Biochemist: The target is a bacterial MmcQ-like protein, with this sequence: MDIEEFRDYCLSLPLTEETTPFDETTLVYKIGGRMYACADMADFGWVAVKCDPDEALRLRERYPEVGEAWHFDKRHWNGIRTDGDLPEAFIREQIRNSYLLVVHRNVTPRSLRDEILRCIEKQGLSE

The starting nanobody is: DVQLQASGGGSVQAGGSLRLSCVASQNLPIFTLVGWYRQVPGSQRERVALILGTVIKYAGSVEGRFTISRDNAKNSIYLQMNNLKPEDSAVYYCRASGRRSYWGQGTQVTVSS

Folding the sequences together gives this model.
């Protein structure tokens, strides 16, 4: 997966917002004001995604391309190599799961979350 | 919606140069991904170069020979192609990508031996 494919996928998710809050090269993707994915567009070789803590540990044990996310809460965030042998579909699934996790667990108020969920149902989550 | 108009293609001898231009009908925000792509009939479209913010990337086959640039005041994207080779012959397309993706109509580049 390259930076263009990564960016295209994130921007396909309903109501996603692309920002550069830290510097000119760090892409942050948000839903309802909450971060769900992060990558460096100048040195693109990994993405940070949110993950359930137990699942995060299982993925790190299973896949050498999955590890701790540098500069993030290592309990809730995985780093995923984009330049290894992981199928693009696997990386997209991790991004999708992060997006949905953040919608369900972190987006407030409930009225905003329900609006986002309606958009997800209406449009379907595209790959 | 944004319209992209590509131009500057033509025929040139190997070792020659061409400059492609792509003009957008509207101002493109700075974080719009802009790029040049090429296609030979019967093949998949190949990315040649892109700009995203301050980041510029090239296909390995053109690095050192091609230069992508952007002039926001003129709503224009350029591809300077130097030391052209017969394998560079293709239809070249510009792209502007944000929430929506827009493509230019293409401009033919033909490089003779």
């Amino acid at each position: 997966m390259d930076i263009e494919e990564f960016r295209d996928y994130c921007l396909s998710l309903p109501l996603t917002e692309e920002t550069t809050p830290f510097d000119e090269t760090t892409l942050v993707y948000k839903i309802g004001g909450r971060m769900y994915a992060c990558a460096d567009m100048a040195d693109f070789g990994w993405v940070a995604v949110k993950c359930d803590p137990d699942e995060a540990l299982r993925l790190r044990e299973r896949y050498p391309e999955v590890g701790e996310a540098w500069h993030f809460d290592k309990r809730h965030w995985n780093g995923i190599r984009t330049d290894g042998d992981l199928p693009e579909a696997f990386i997209r699934e991790q991004i999708r799961n992060s997006y949905l996790l953040v919608v369900h667990r972190n987006v407030t108020p409930r009225s905003l979350r329900d609006e986002i969920l309606r958009c997800i149902e209406k449009q379907g989550l595209s790959e | 919606d944004v319209q992209l108009q590509a131009s500057g293609g033509g025929s040139v001898q190997a070792g020659g140069s061409l400059r492609l231009s792509c003009v957008a009908s509207q101002n493109l925000p700075i974080f719009t991904l802009v790029g040049w792509y090429r296609q030979v009939p019967g093949s998949q479209r190949e990315r040649v170069a892109l700009i995203l913010g301050t980041v510029i990337k090239y296909a390995g086959s053109v690095e050192g020979r091609f230069t992508i640039s952007r002039d926001n005041a003129k709503n224009s994207i350029y591809l300077q192609m130097n030391n052209l080779k017969p394998e560079d012959s293709a239809v070249y397309y510009c792209r502007a990508s944000g929430r929506r993706s827009y493509w230019g109509q293409g401009t033919q580049v033909t490089v003779s031996s």

Structural biologist: The structures and effects we discuss are computed by prediction, not measured, and real binding may differ.

Biochemist: Numbering sequentially along each chain, what does the nanobody mutant Phe31Tyr + Gly98Leu do?

Structural biologist: Predicted affinity falls. It adds a hydroxyl in CDR1 and bulk in CDR3, but neither this mutant nor the starting design docks convincingly, so contacts cannot explain the loss. The starting sequence remains the working design.

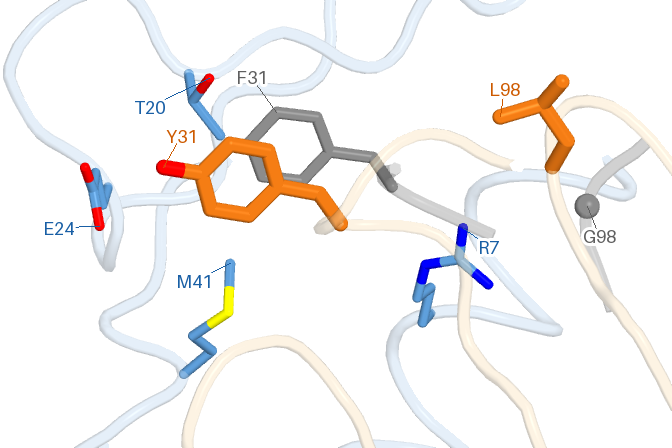
Phe31Tyr + Gly98Leu with target Arg7, Thr20, Glu24 and Met41, showing old side chains in gray, new ones in orange and target residues in blue. Only one of the repeated predictions is pictured each time, with dashes for its possible hydrogen bonds; the discussion ignores those that don't recur across predictions.

Biochemist: What about Phe31Leu + Val55Phe + Ser97Tyr?

Structural biologist: A predicted loss. CDR1 gives up an aromatic ring while CDR2 and CDR3 each acquire one, and the nanobody's placement stays uncertain.

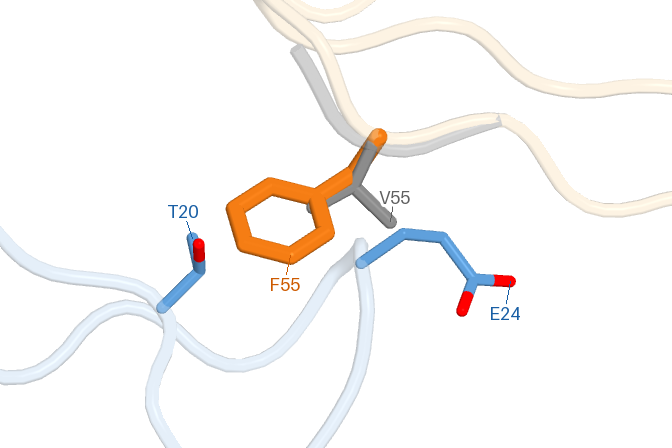
Val55Phe with target Thr20 and Glu24, the old binder overlaid on the new pose.

Biochemist: And Leu52Ala + Gly98Ser?

Structural biologist: The modelled interface deteriorates. This shortens a hydrophobic CDR2 side chain and makes a CDR3 position more polar, without yielding a reliable complex.

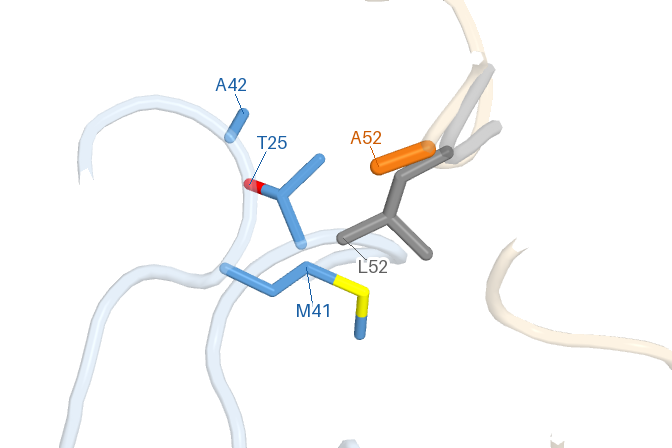
Leu52Ala with target Thr25, Met41 and Ala42, the old binder overlaid on the new pose.

Biochemist: How does Leu52Val + Gly98Ser compare?

Structural biologist: Predicted affinity again falls below the working design's. Valine keeps more bulk than alanine, but both mutants share Gly98Ser and dock uncertainly, so position 52 cannot be judged alone.

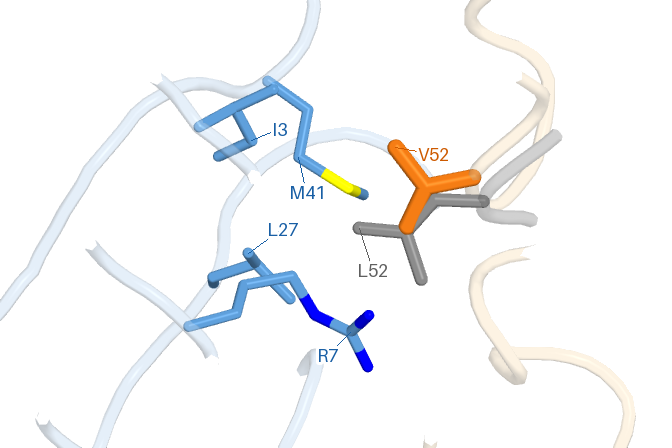
Leu52Val with target Ile3, Arg7, Leu27 and Met41.

Biochemist: What happens with Thr32Ile + Leu50Gly + Thr54Ser?

Structural biologist: It brings a predicted loss. CDR1 loses a hydroxyl and CDR2 is trimmed at two positions, with no trustworthy contacts to show which matters.

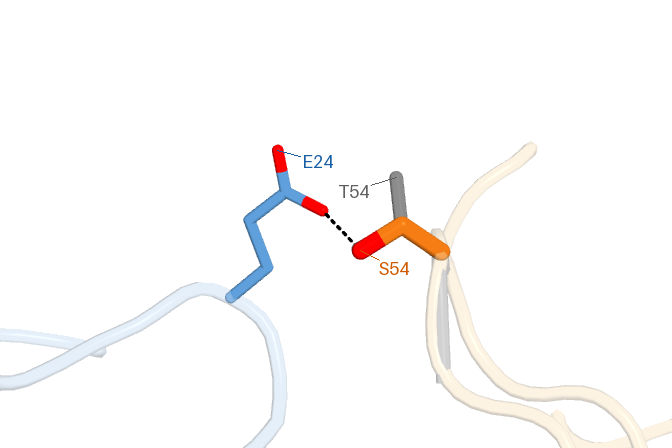
Thr54Ser with target Glu24, the old binder overlaid on the new pose.

Biochemist: Leu33Glu + Arg95Asp?

Structural biologist: Predicted affinity falls. Acids in CDR1 and CDR3 make the binding face more negative, though without a settled orientation I cannot point to any particular repulsion.

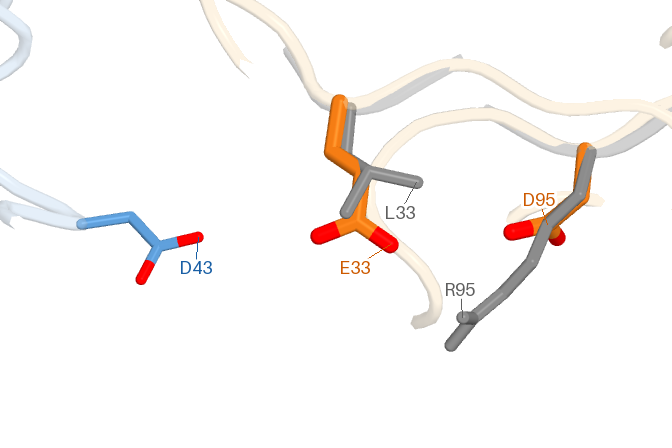
Leu33Glu + Arg95Asp with target Asp43, the old binder overlaid on the new pose.

Biochemist: What does Leu50Val + Leu52Phe give?

Structural biologist: The modelled interface deteriorates. Both CDR2 positions stay hydrophobic, one smaller and one larger, and the reshaped surface finds no definite fit.

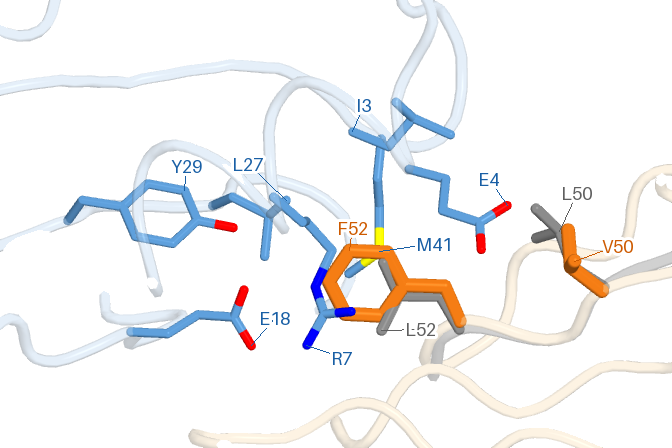
Leu50Val + Leu52Phe with target Ile3, Glu4, Arg7 and Met41.

Biochemist: And Leu33Tyr + Leu52Tyr + Gly98Pro?

Structural biologist: That is a predicted loss. Tyrosines give CDR1 and CDR2 rings and hydroxyls, and proline restricts the CDR3 backbone, yet the docking remains doubtful.

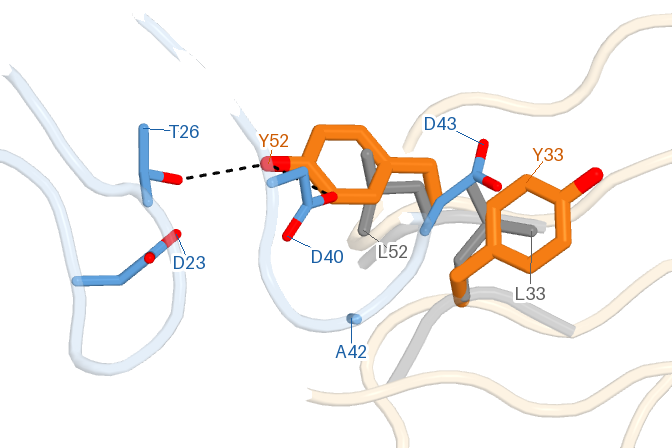
Leu33Tyr + Leu52Tyr with target Asp23, Thr26, Asp40 and Asp43, the old binder overlaid on the new pose.

Biochemist: How does Lys57Leu + Ser97Gly fare?

Structural biologist: Predicted affinity falls. A positive charge leaves CDR2 and a hydroxyl leaves CDR3, but the complex is too uncertain to identify lost bonds.

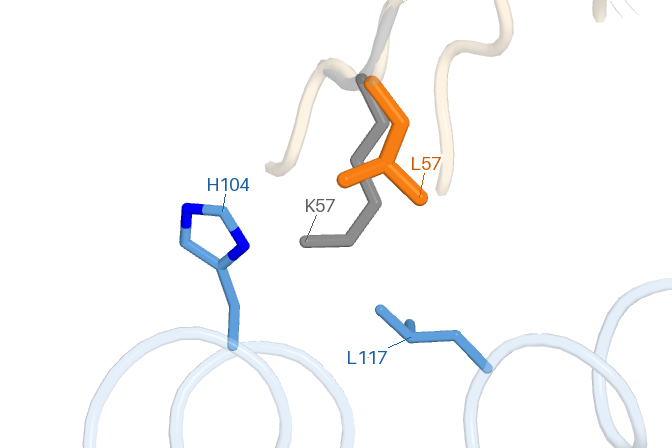
Lys57Leu with target His104 and Leu117, the old binder overlaid on the new pose.

Biochemist: What about Leu52Phe + Ser97Thr + Gly98Asp?

Structural biologist: The modelled interface deteriorates. A ring in CDR2, with extra branching and an acid in CDR3, still gives no dependable placement.

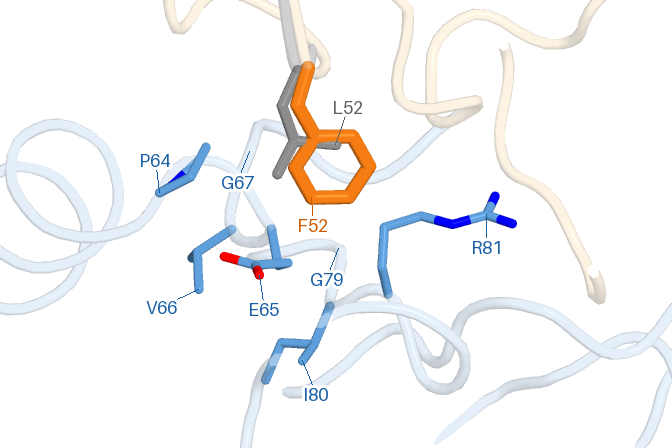
Leu52Phe with target Pro64, Glu65, Ile80 and Arg81, the old binder overlaid on the new pose.

Biochemist: Leu33Met + Arg95Gln + Ser97Phe?

Structural biologist: A predicted loss, with the docking unresolved. CDR1 gets a more flexible side chain, while CDR3 loses a charge and gains a ring. None of the mutations so far is carried forward.

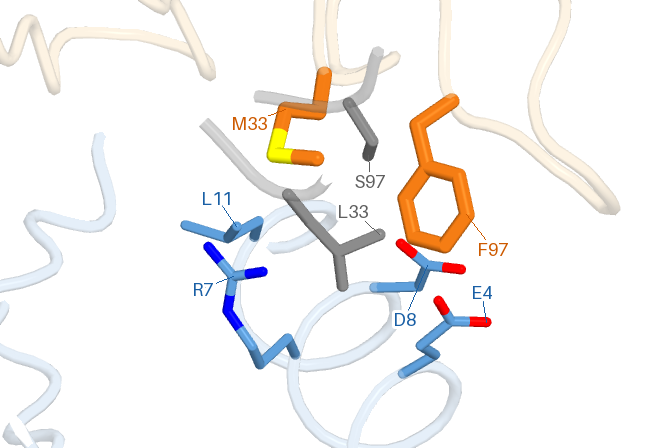
Leu33Met + Ser97Phe with target Glu4, Arg7, Asp8 and Leu11.

Biochemist: What does Pro29Ala + Arg100Gly do?

Structural biologist: Predicted affinity rises sharply, and this becomes the working design. The nanobody now settles on the target, yet neither Ala29 in CDR1 nor Gly100 in CDR3 touches it consistently, so their contacts do not explain the gain. Removing proline and introducing glycine both allow more backbone conformations, which might help neighboring residues fit. I cannot credit either mutation separately.

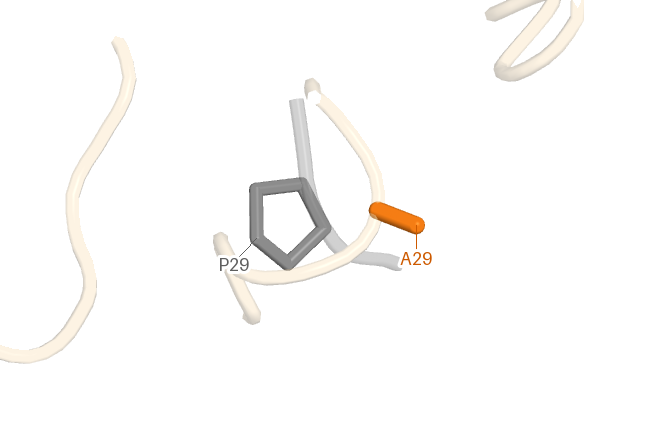
Pro29Ala, with no target residue near enough to be drawn.

Biochemist: From there, what about Ala29Ser + Gly53Tyr + Gly98Thr?

Structural biologist: The modelled interface improves, making this the working design. In CDR2, Gly53 only grazed target Met41, whereas Tyr53 hydrogen-bonds to Glu18 on a target strand and rests against Glu18, Thr20 and Met41. Tyrosine suits such a mixed surface, offering a ring for packing and a hydroxyl for the acid. In CDR3, Gly98 brushed the target's helical Arg7 and Leu11, while Thr98 bonds to Arg7 through its own backbone. Ser29, like Ala29, makes no lasting contact.

Elsewhere in the nanobody, Thr32 gains a hydrogen bond to target Arg7, Leu52 packs against that arginine, and Lys57 bonds to the backbone of target Met41. Packing is lost between nanobody Leu33 and target Glu4, and between nanobody Thr54 and target Glu24. Tyr53 looks a plausible contributor, but the gain belongs to the combination.

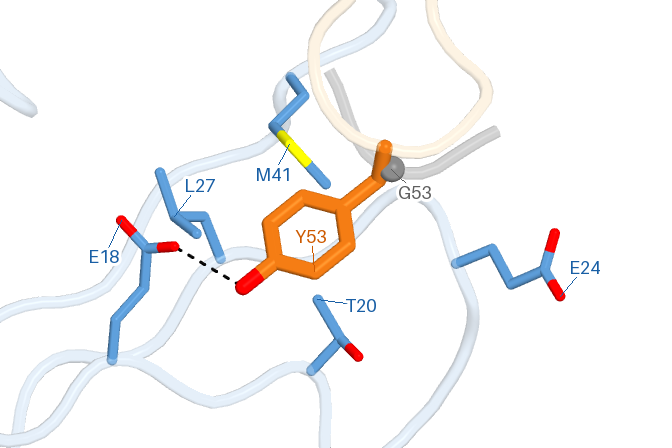
Gly53Tyr with target Glu18, Thr20, Glu24, Leu27 and Met41.

Biochemist: What happens with Leu50Pro + Thr54Ile + Ser97Ala?

Structural biologist: There is a large predicted loss, so the working design stands. Ser97 hydrogen-bonded to target Arg7 through both backbone and side chain, while Ala97, lacking the hydroxyl, scarcely reaches it. Pro50 still lies against target Glu4 as leucine did, but the nanobody's framework Arg47 loses its salt bridges to target Asp2 and Glu4. Ile54 packs against target Glu24, which threonine only skimmed, and nanobody Lys57 gains packing with target Ile3. That added packing apparently cannot replace the polar bonds, and proline may also distort CDR2.

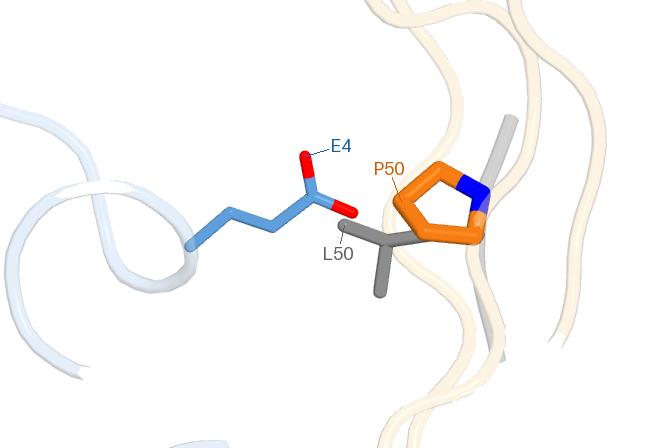
Leu50Pro with target Glu4.

Biochemist: And Tyr53Phe + Val55Asp + Thr98Val?

Structural biologist: The modelled interface deteriorates badly, and the nanobody no longer docks reliably. Phe53 lacks the hydroxyl that could bond to target Glu18. Val55 in CDR2 sat against the target's nonpolar loop residues Met41 and Ala42, where burying an aspartate would probably be costly. Thr98 bonded to target Arg7 through its backbone, which valine could in principle still do. These are inferences from the old contacts, and no mutation is isolated.

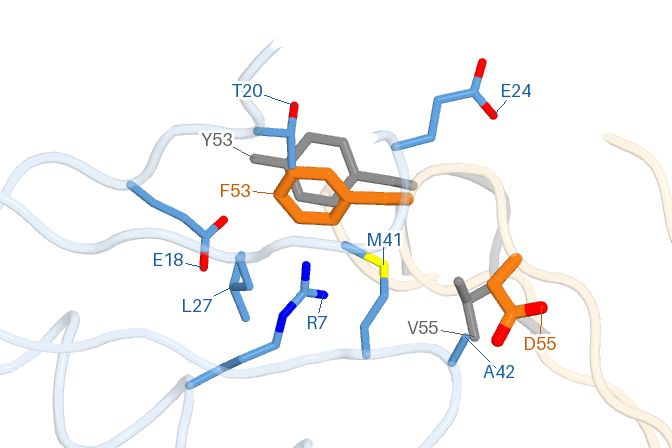
Tyr53Phe + Val55Asp with target Glu18, Thr20, Met41 and Ala42.

Biochemist: How does Val55Lys + Ser97Leu turn out?

Structural biologist: Predicted affinity falls steeply, with no credible docking left. Lysine brings a charge to where valine packed against target Met41 and Ala42, and leucine replaces the small hydroxyl side chain that bonded to target Arg7. Mutants with either charge at position 55 have now fared poorly, suggesting a nonpolar preference, although both carried other mutations.

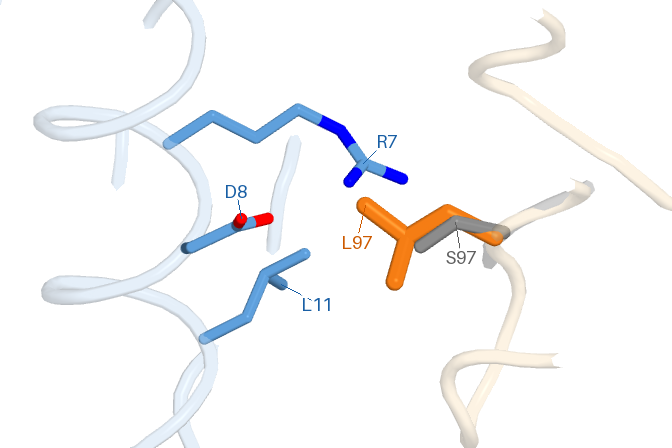
Ser97Leu with target Arg7, Asp8 and Leu11, the mutant overlaid on the earlier design's pose.

Biochemist: What about Leu50Lys + Val55Leu + Arg99Lys?

Structural biologist: The predicted loss is large. Leu50 packed against target Glu4, but Lys50 only brushes Ile3 and Glu4, forming no salt bridge despite its complementary charge. Leu55 keeps valine's packing with target Met41 and Ala42 and adds Thr25. In CDR3, Arg99 grazed target Leu11, and Lys99 is similarly loose along Leu11, Leu13, Leu15 and Thr16. Meanwhile nanobody Leu52 loses its packing on target Arg7, and Lys57 its bond to the target's Met41 backbone. CDR2 may have shifted, so staying nonpolar at position 55 is no guarantee.

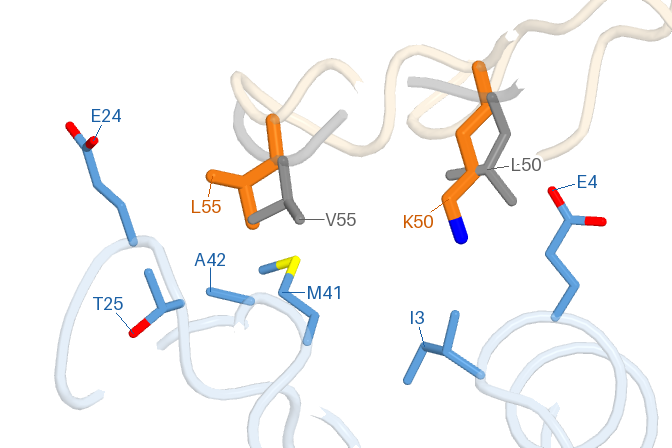
Leu50Lys + Val55Leu with target Ile3, Glu4, Thr25, Met41 and Ala42.

Biochemist: Thr32Val + Leu33Tyr?

Structural biologist: The modelled interface deteriorates. In CDR1, Thr32 hydrogen-bonded to target Arg7 and Glu18, as a hydroxyl can both accept and donate. Valine has a similar shape without that group and hardly meets either. Leu33 lay against target Arg7, whereas Tyr33 packs against Glu4, and nanobody Leu50 loses its own packing there. Missing hydrogen bonds and crowding by the ring could both contribute.

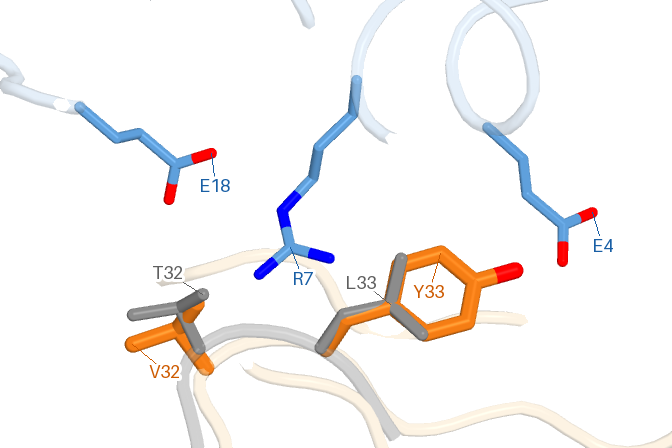
Thr32Val + Leu33Tyr with target Glu4, Arg7 and Glu18.

Biochemist: And Leu52Tyr + Tyr53Asn?

Structural biologist: Predicted affinity falls heavily, and the placement becomes uncertain. Leu52 nestled among target Ile3, Arg7 and Met41, where tyrosine may be too bulky. Asn53 can form hydrogen bonds, but probably lacks the reach and broad surface with which Tyr53 covered target Glu18, Thr20 and Met41.

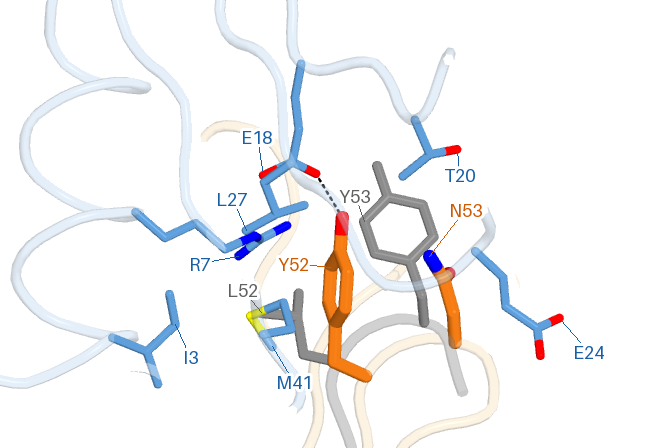
Leu52Tyr + Tyr53Asn with target Ile3, Arg7, Glu18, Thr20 and Met41.

Biochemist: Which design comes out best overall?

Structural biologist: The working design, carrying Pro29Ser + Gly53Tyr + Gly98Thr + Arg100Gly. It shows a large predicted gain over the start, though its modelled interface is only moderately certain. Its sequence is: DVQLQASGGGSVQAGGSLRLSCVASQNLSIFTLVGWYRQVPGSQRERVALILYTVIKYAGSVEGRFTISRDNAKNSIYLQMNNLKPEDSAVYYCRASTRGSYWGQGTQVTVSS

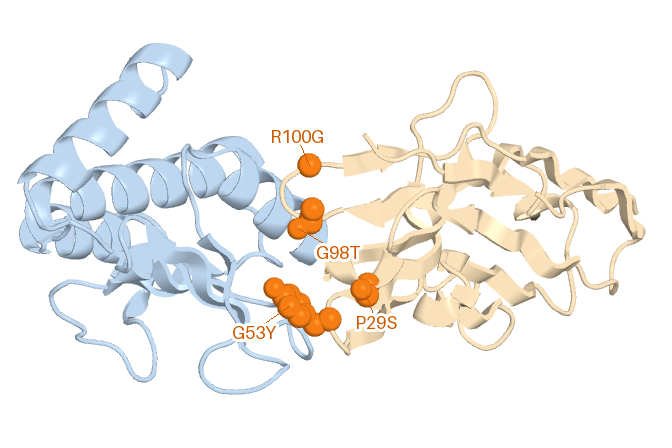
The whole final complex, with the target pale blue, the nanobody pale orange and side chains that differ from the start as orange spheres.

Biochemist: So what does this target want from a binder?

Structural biologist: The predictions favor surrounding target Arg7 with neutral hydrogen-bonding groups: the nanobody's Thr32 and Ser97 hydroxyls and the backbone at 97 and 98, with Leu33 and Leu52 packing alongside. Target Glu18 takes hydroxyls from Thr32 and Tyr53.

The target's acidic patch suits well-placed arginines. Nanobody Arg47 pairs with Asp2 and Glu4, and Arg95 with Glu4 and Asp8, despite lying near the like-charged Arg7. Framework Tyr37 also bonds to target Glu4, and Leu50 packs against it. Around target Met41, the predictions favor nonpolar surface from Leu52, Val55 and the Tyr53 ring, with Lys57 bonding to the target backbone at Met41 and Ala42. Away from the contacts, they favor small residues at 29 and 100, possibly for loop freedom.

They disfavor stripping hydroxyls from nanobody positions 32, 53 and 97, charge at 55, proline or lysine at 50, and aromatic rings at 33 or 52. Since every mutant combined several mutations, each of these preferences remains an inference.